# Fitting a minibinder to an AsnC family regulator

This site on a bacterial AsnC family transcriptional regulator mixes nonpolar side chains, charged groups and the backbone of a strand. A binder must cover the greasy parts while compensating the polar groups for any water it displaces.

Target sequence: MSLSLDEIDLQILSLKQADASVSNADLARQIGMAPSAALERVKKLEQKGVIQQYTARLSADLLGLRLLAFIFIKSSEGLGNATVAKQLAKIPDVLELHHIAGDDCYLVKVRASDPQSLIRLMREKMGKIRGILSTKTTIVLETLKETNQLPVPGTL

Starting 78-residue minibinder: SKSSRGNFVFLFAKDKKGKYRAYAFYDGKEPLELGNNMTEEEAKKLVKILKEVSKEPLEIIFVDSEEEAKKAIEEFKQ

All structures and binding outcomes here are computed predictions, not laboratory measurements. Each mutant is compared with the parent sequence, the best design so far. Residues mentioned with numbers of 66 or above are the target's; the rest are the binder's.

## Glu33 to Pro, Lys55 to Arg, Glu56 to Gln

Binder Glu33 grazes the target strand, while loop residue Lys55 forms a salt bridge with Asp114 and Glu56 touches Gln116. Predicted binding is reduced. Arg55 and Gln56 hardly reach those partners, so the lost bridge may contribute, as may putting proline in a strand.

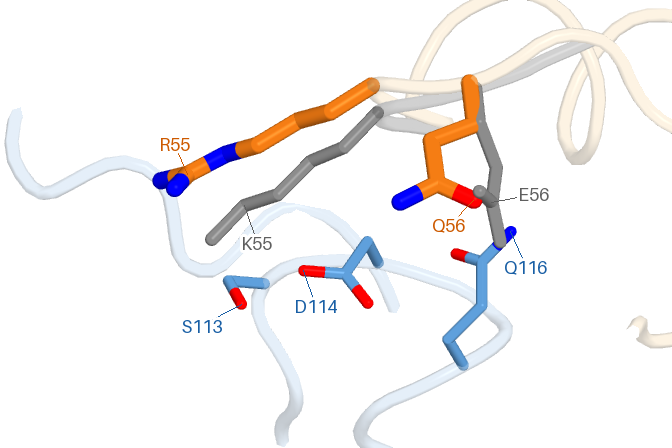
Lys55 to Arg and Glu56 to Gln near Asp114 and Gln116, with old side chains gray, new ones orange and target residues blue. Each close-up shows one of several predicted models, with close polar atoms joined by dashes; a bond that most other predictions lack is treated as absent in the text.

## Phe8 to Ser, Lys29 to Gln, Leu58 to Gln

Phe8 covers Gln116 and Ile119 on the target helix, Lys29 meets Arg123, and Leu58 skims Gln116. This mutant has reduced predicted binding. Gln29 still meets Arg123, but Ser8 loses Ile119, and Gly35 loses its backbone hydrogen bond with Thr137. Both losses plausibly matter.

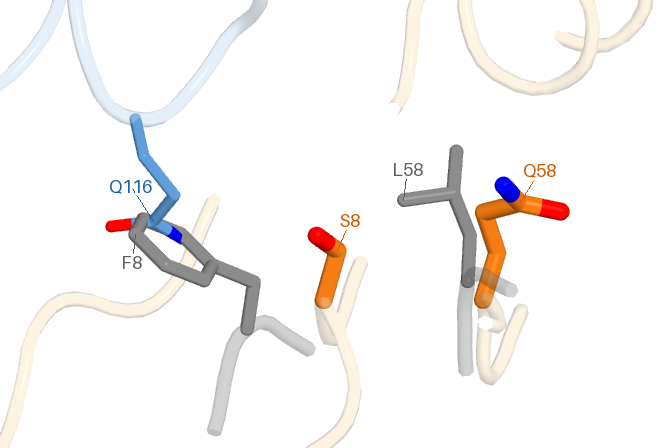
Phe8 to Ser and Leu58 to Gln near Gln116, with the old binder overlaid on the new pose.

## Tyr26 to Asn, Pro31 to Glu, Leu46 to Phe

Tyr26 lies against Ile119 and Arg120, Pro31 brushes Arg123, and helix residue Leu46 contacts Ile139 and Leu141. The substitutions reduce predicted binding. Phe46 keeps both partners, but Asn26 loses the ring's packing and Leu34 leaves Ile139, suggesting poorer nonpolar coverage.

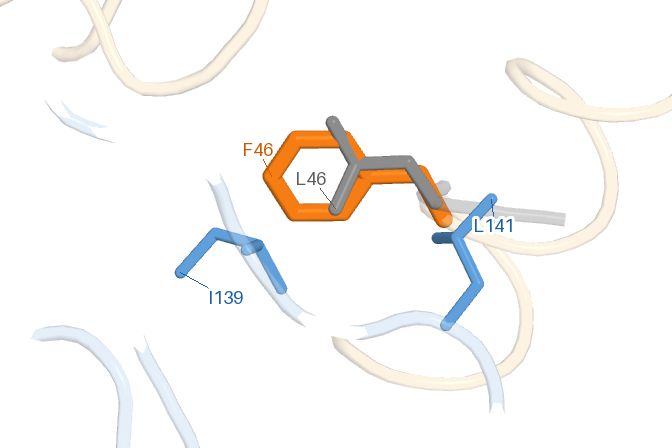
Leu46 to Phe beside Ile139 and Leu141.

## Phe10 to His, Glu52 to Asp, Ser54 to Arg

Phe10 and Ser54 touch Pro115, Ser54 hydrogen-bonds to Gln116, and Glu52 grazes Arg66. Predicted binding is greatly reduced. No reliable complex emerges, so crowding by arginine in serine's place is only a guess.

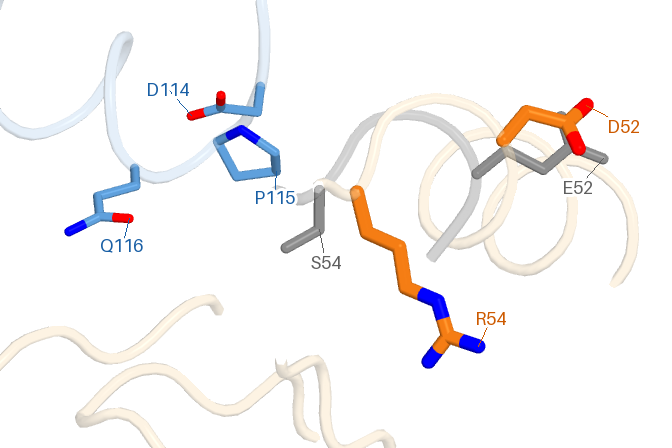
Ser54 to Arg and Glu52 to Asp, with Asp114, Pro115 and Gln116.

## Lys29 to Glu, Leu34 to Val, Val53 to Leu

Loop residue Lys29 sits against the similarly positive Arg123. Strand residue Leu34 touches Ile139, and helix residue Val53 meets Arg66, Leu67 and Pro115. Predicted binding is greatly improved, and this becomes the parent sequence.

Glu29 forms a salt bridge with Arg123, Val34 contacts Met122, and Leu53 retains Arg66 and Leu67. Elsewhere, Phe8 gains Pro115 and Lys55 gains a backbone hydrogen bond to Gln116. Turning repulsion into attraction is a likely benefit, although no substitution is tested alone.

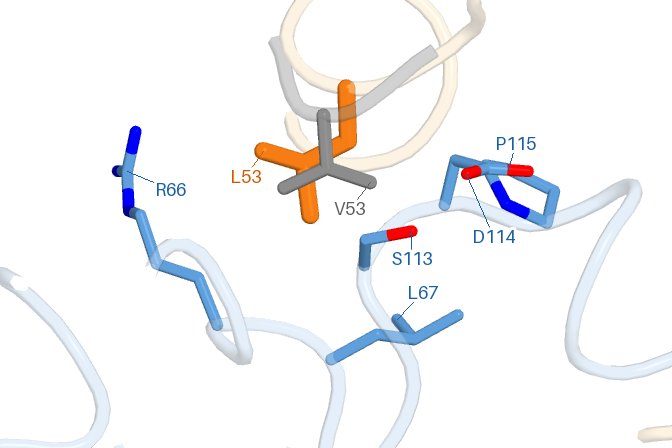
Val53 to Leu near Arg66, Leu67 and Pro115.

## Glu29 to Asp, Glu33 to Arg, Lys55 to Leu

Glu29 pairs with Arg123 and Lys55 with Asp114, while Glu33 makes only glancing contacts. Here predicted binding is reduced. Both salt bridges disappear, probably the main cost: aspartate has less reach than glutamate, and leucine has no charge.

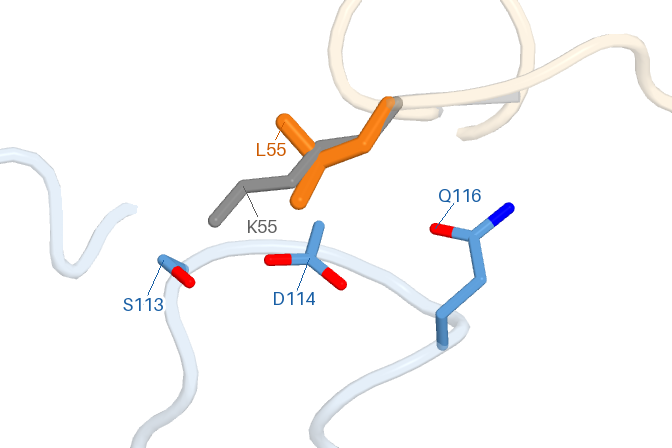
Lys55 to Leu beside Asp114 and Gln116.

## Phe8 to Met, Glu30 to Pro, Asn36 to Asp, Ile61 to Val

Phe8 covers Pro115, Gln116 and Ile119, and Glu30 makes a backbone hydrogen bond to Arg123. Asn36 skims Lys136; Ile61 has no lasting contact. Predicted binding is essentially unchanged, so the parent sequence stays. Met8 and Pro30 preserve the old contacts, which may explain the tolerance. Asp36 adds a salt bridge to Lys136, without net benefit in this combination.

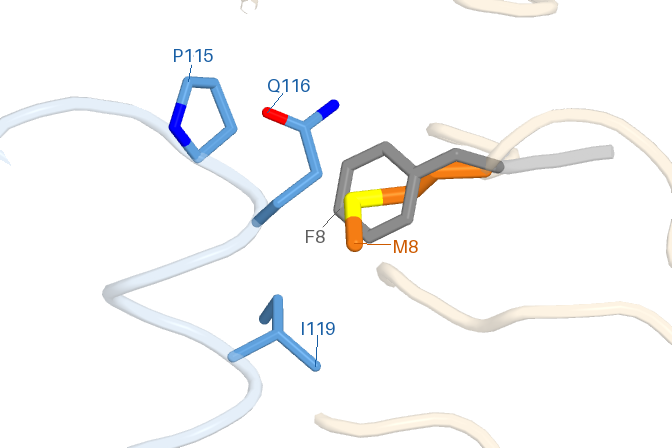
Phe8 to Met against Pro115, Gln116 and Ile119.

## Glu33 to Gln, Val34 to Ile, Asn36 to Val, Leu46 to Phe

Glu33 and Asn36 brush the target strand, Val34 touches Met122, and Leu46 meets Ile139 and Leu141. Together the substitutions reduce predicted binding. Gln33 hydrogen-bonds to the Thr137 backbone, Ile34 trades Met122 for Leu118 and Ile139, Val36 meets Lys136, and Phe46 retains its partners. These contacts do not explain the decline.

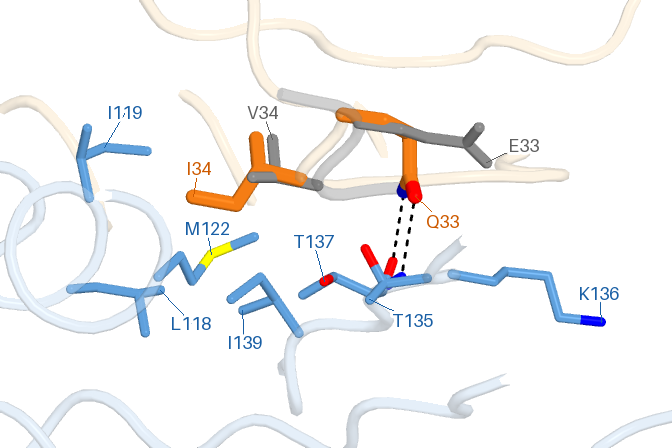
Val34 to Ile and Glu33 to Gln near Leu118, Met122, Thr137 and Ile139.

## Val34 to Tyr, Glu52 to Tyr, Lys55 to Phe

Val34 rests on Met122, while Glu52 and Lys55 form salt bridges with Arg66 and Asp114, respectively. Predicted binding is sharply reduced. Tyr34 reaches the target helix backbone and Tyr52 hydrogen-bonds to Arg66, but such additions apparently cannot offset the lost bridges or the extra bulk.

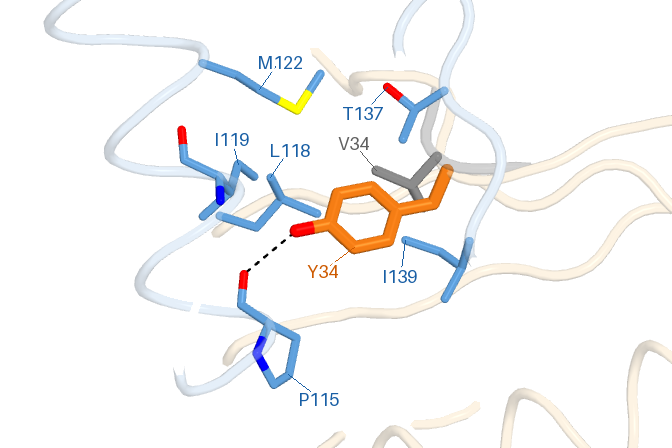
Val34 to Tyr among Pro115, Leu118, Ile119 and Ile139.

## Ser4 to Lys, Phe10 to Ile, Ala24 to Met, Gly35 to Asn

Ser4 has no lasting target contact. On the binder's strands, Phe10 touches Pro115, Ala24 touches Ile119, and Gly35 pairs backbone to backbone with Thr137. Predicted binding is improved, making this the parent sequence.

Lys4 and Ile10 make no stable contact, but the longer Met24 spans Pro115 and Ile119. Asn35 keeps the backbone pairing, lies against Thr138 and Ile139, and hydrogen-bonds to the Ile139 backbone. Val34 shifts from Met122 to Thr137 and Ile139. Met24 and Asn35 are plausible contributors, though their effects cannot be separated from the others.

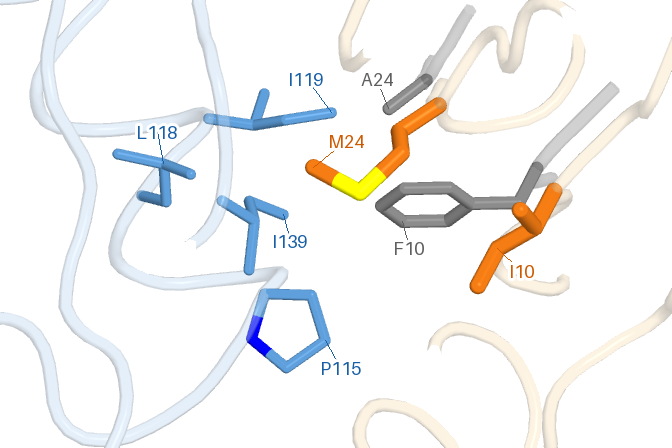
Ala24 to Met and Phe10 to Ile near Pro115 and Ile119.

## Phe25 to Tyr, Glu29 to Ser, Leu46 to Met

Phe25 grazes Ile119, Glu29 pairs with Arg123, and Leu46 covers Ile139 and Leu141. The result is reduced predicted binding. Tyr25 lacks a stable contact, Met46 scarcely reaches its partners, and Arg123 loses both the salt bridge and its bond to Glu30. Either loosened patch could be responsible.

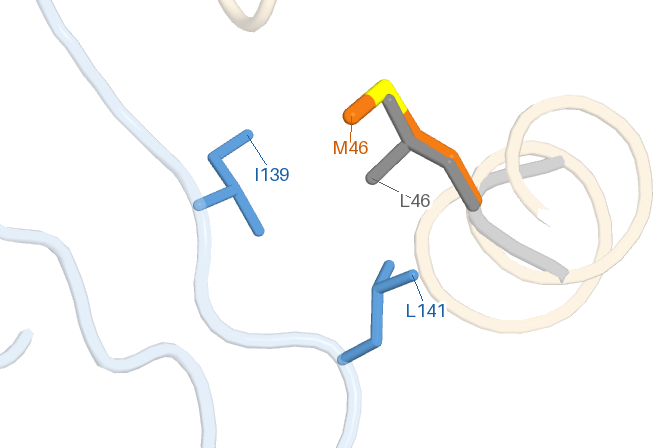
Leu46 to Met beside Ile139 and Leu141.

## Glu30 to Ser, Asn35 to Leu, Leu50 to Phe

Glu30 bonds to Arg123, Asn35 bonds to the target strand, and Leu50 touches Pro115. Predicted binding is greatly reduced. Ser30 keeps its backbone bond and Phe50 adds Ile139, but leucine cannot replace asparagine's side-chain hydrogen bond. Met24 also loses Pro115 and Glu29 its packing against Arg123, suggesting a wider disturbance.

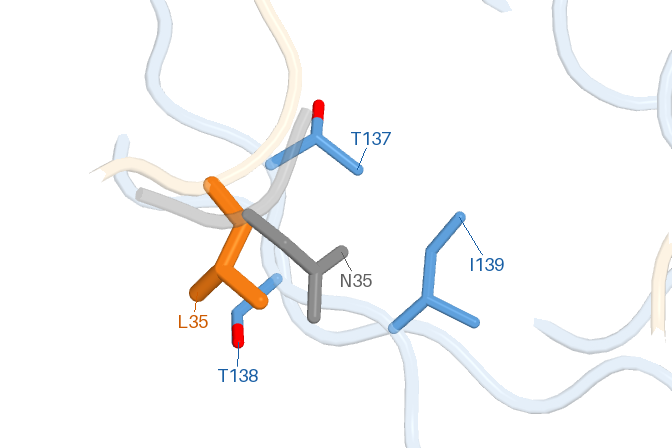
Asn35 to Leu along Thr137, Thr138 and Ile139.

## Phe25 to Ala, Glu30 to Asp, Val34 to Phe, Lys45 to Phe

Phe25 skims Ile119, Glu30 bonds to Arg123, Val34 meets Thr137 and Ile139, and Lys45 touches Leu141. This combination reduces predicted binding. Asp30, Phe34 and Phe45 keep the same partners and Ala25 remains marginal, leaving the cause unclear.

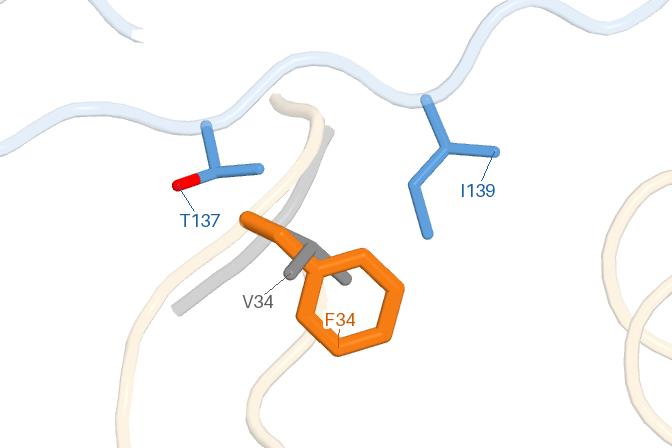
Val34 to Phe against Thr137 and Ile139.

## Val34 to Phe, Ile49 to Tyr, Glu56 to Leu

Val34 contacts Thr137 and Ile139, helix residue Ile49 covers Leu141, and Glu56 touches Gln116. Predicted binding is reduced. Phe34 and Leu56 retain those partners, but Tyr49 instead hydrogen-bonds to the Arg66 backbone. Lys45 also leaves Leu141, so uncovering that leucine may be costly.

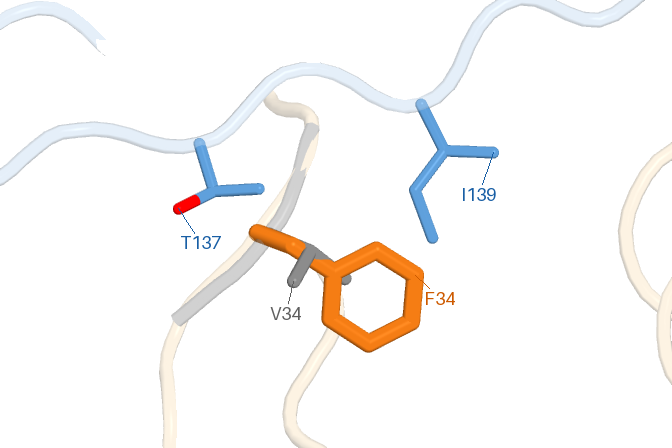
Val34 to Phe beside Thr137 and Ile139.

## Asn35 to Trp, Ile49 to Tyr, Lys55 to Tyr

Asn35 bonds to Thr137 and Ile139, Ile49 touches Leu141, and Lys55 meets Asp114 near the positive Arg120. This mutant shows greatly reduced predicted binding. Tyr55 hydrogen-bonds to Arg120, but Trp35 keeps only the backbone pairing, and positions 42, 45 and 49 all leave Leu141. Those losses probably dominate.

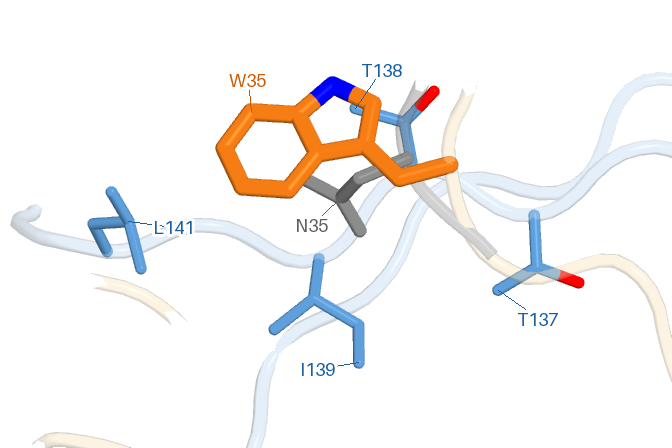
Asn35 to Trp near Thr137, Ile139 and Leu141.

## Glu29 to Met, Glu30 to Gln, Pro31 to Ser

These loop residues meet Arg123 through a salt bridge, a backbone hydrogen bond and a light touch, respectively. Replacing them reduces predicted binding. Only Met29 still contacts the arginine, suggesting that packing is a poor substitute for polar interactions here.

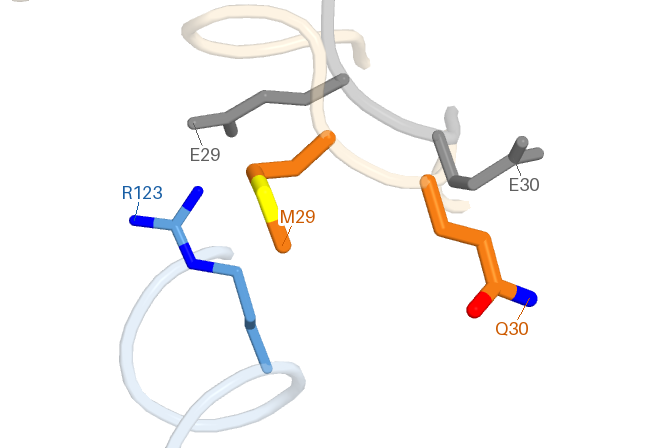
Glu29 to Met and Glu30 to Gln beside Arg123.

## Asn35 to Leu, Glu42 to Leu, Ser54 to Lys

Asn35 bonds to the target strand, Glu42 touches Leu141, and Ser54 bonds to Gln116. Predicted binding is sharply reduced. The modelled complex is too uncertain to interpret, though earlier mutants replacing Asn35 or Ser54 fare similarly.

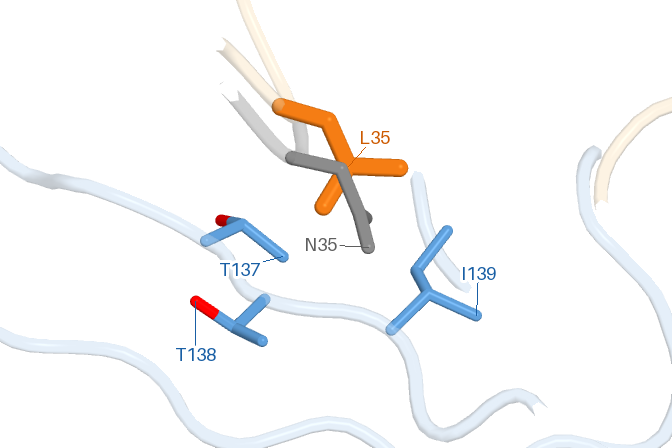
Asn35 to Leu, with Thr137, Thr138 and Ile139.

## Phe8 to Trp, Glu29 to Leu, Glu33 to His

Phe8 covers Pro115, Gln116 and Ile119, Glu29 pairs with Arg123, and Glu33 grazes Thr137. These substitutions greatly reduce predicted binding. His33 stays peripheral, so likelier causes are the missing salt bridge at Leu29 and the larger Trp8 losing Pro115.

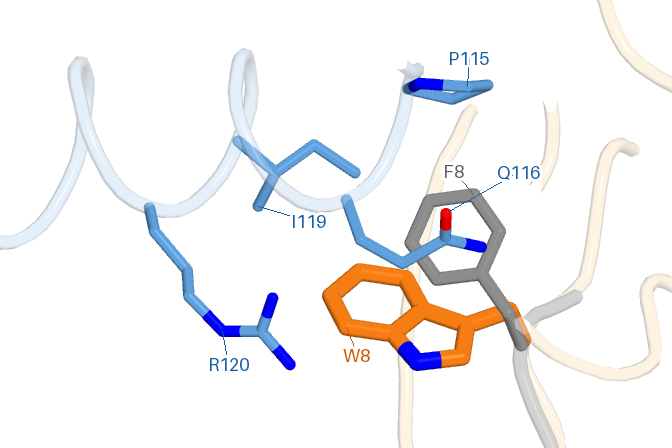
Phe8 to Trp near Pro115, Gln116 and Ile119.

## What this target wants

The best design carries Ser4 to Lys, Phe10 to Ile, Ala24 to Met, Lys29 to Glu, Leu34 to Val, Gly35 to Asn and Val53 to Leu. Its interface is confidently modelled, and predicted binding is greatly improved over the start.

Final sequence: SKSKRGNFVILFAKDKKGKYRAYMFYDGEEPLEVNNNMTEEEAKKLVKILKELSKEPLEIIFVDSEEEAKKAIEEFKQ

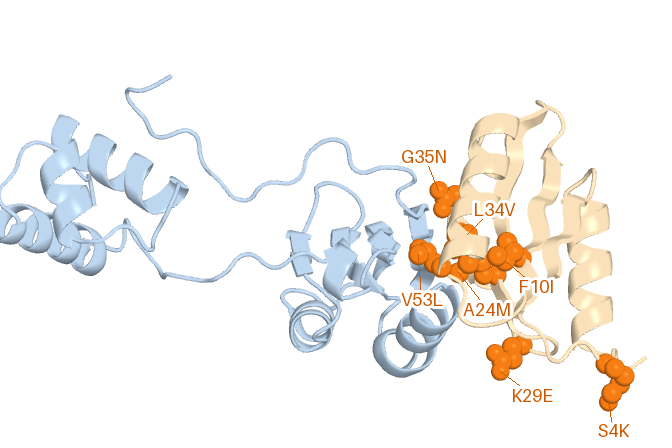
The final complex, with the target pale blue, the binder pale orange and substituted side chains as orange spheres.

Because substitutions come in groups, preferences at single positions are inferences. The predictions favor nonpolar coverage of target Pro115 and Ile119 by binder Phe8, Met24, Leu32 and Leu50, and of target Ile139 and Leu141 by the aliphatic Val34, Leu46 and Ile49. Leu53 extends this coverage to Arg66 and Leu67.

Around that core, they favor glutamate at 29 facing Arg123, asparagine at 35 bonding to the target strand, a small serine at 54 beside Gln116, and lysine at 55 near Asp114. They disfavor combinations that remove these polar partners, put small polar residues at 8 or 26, or introduce aromatic rings at 34, 46 or 49, even when new contacts appear.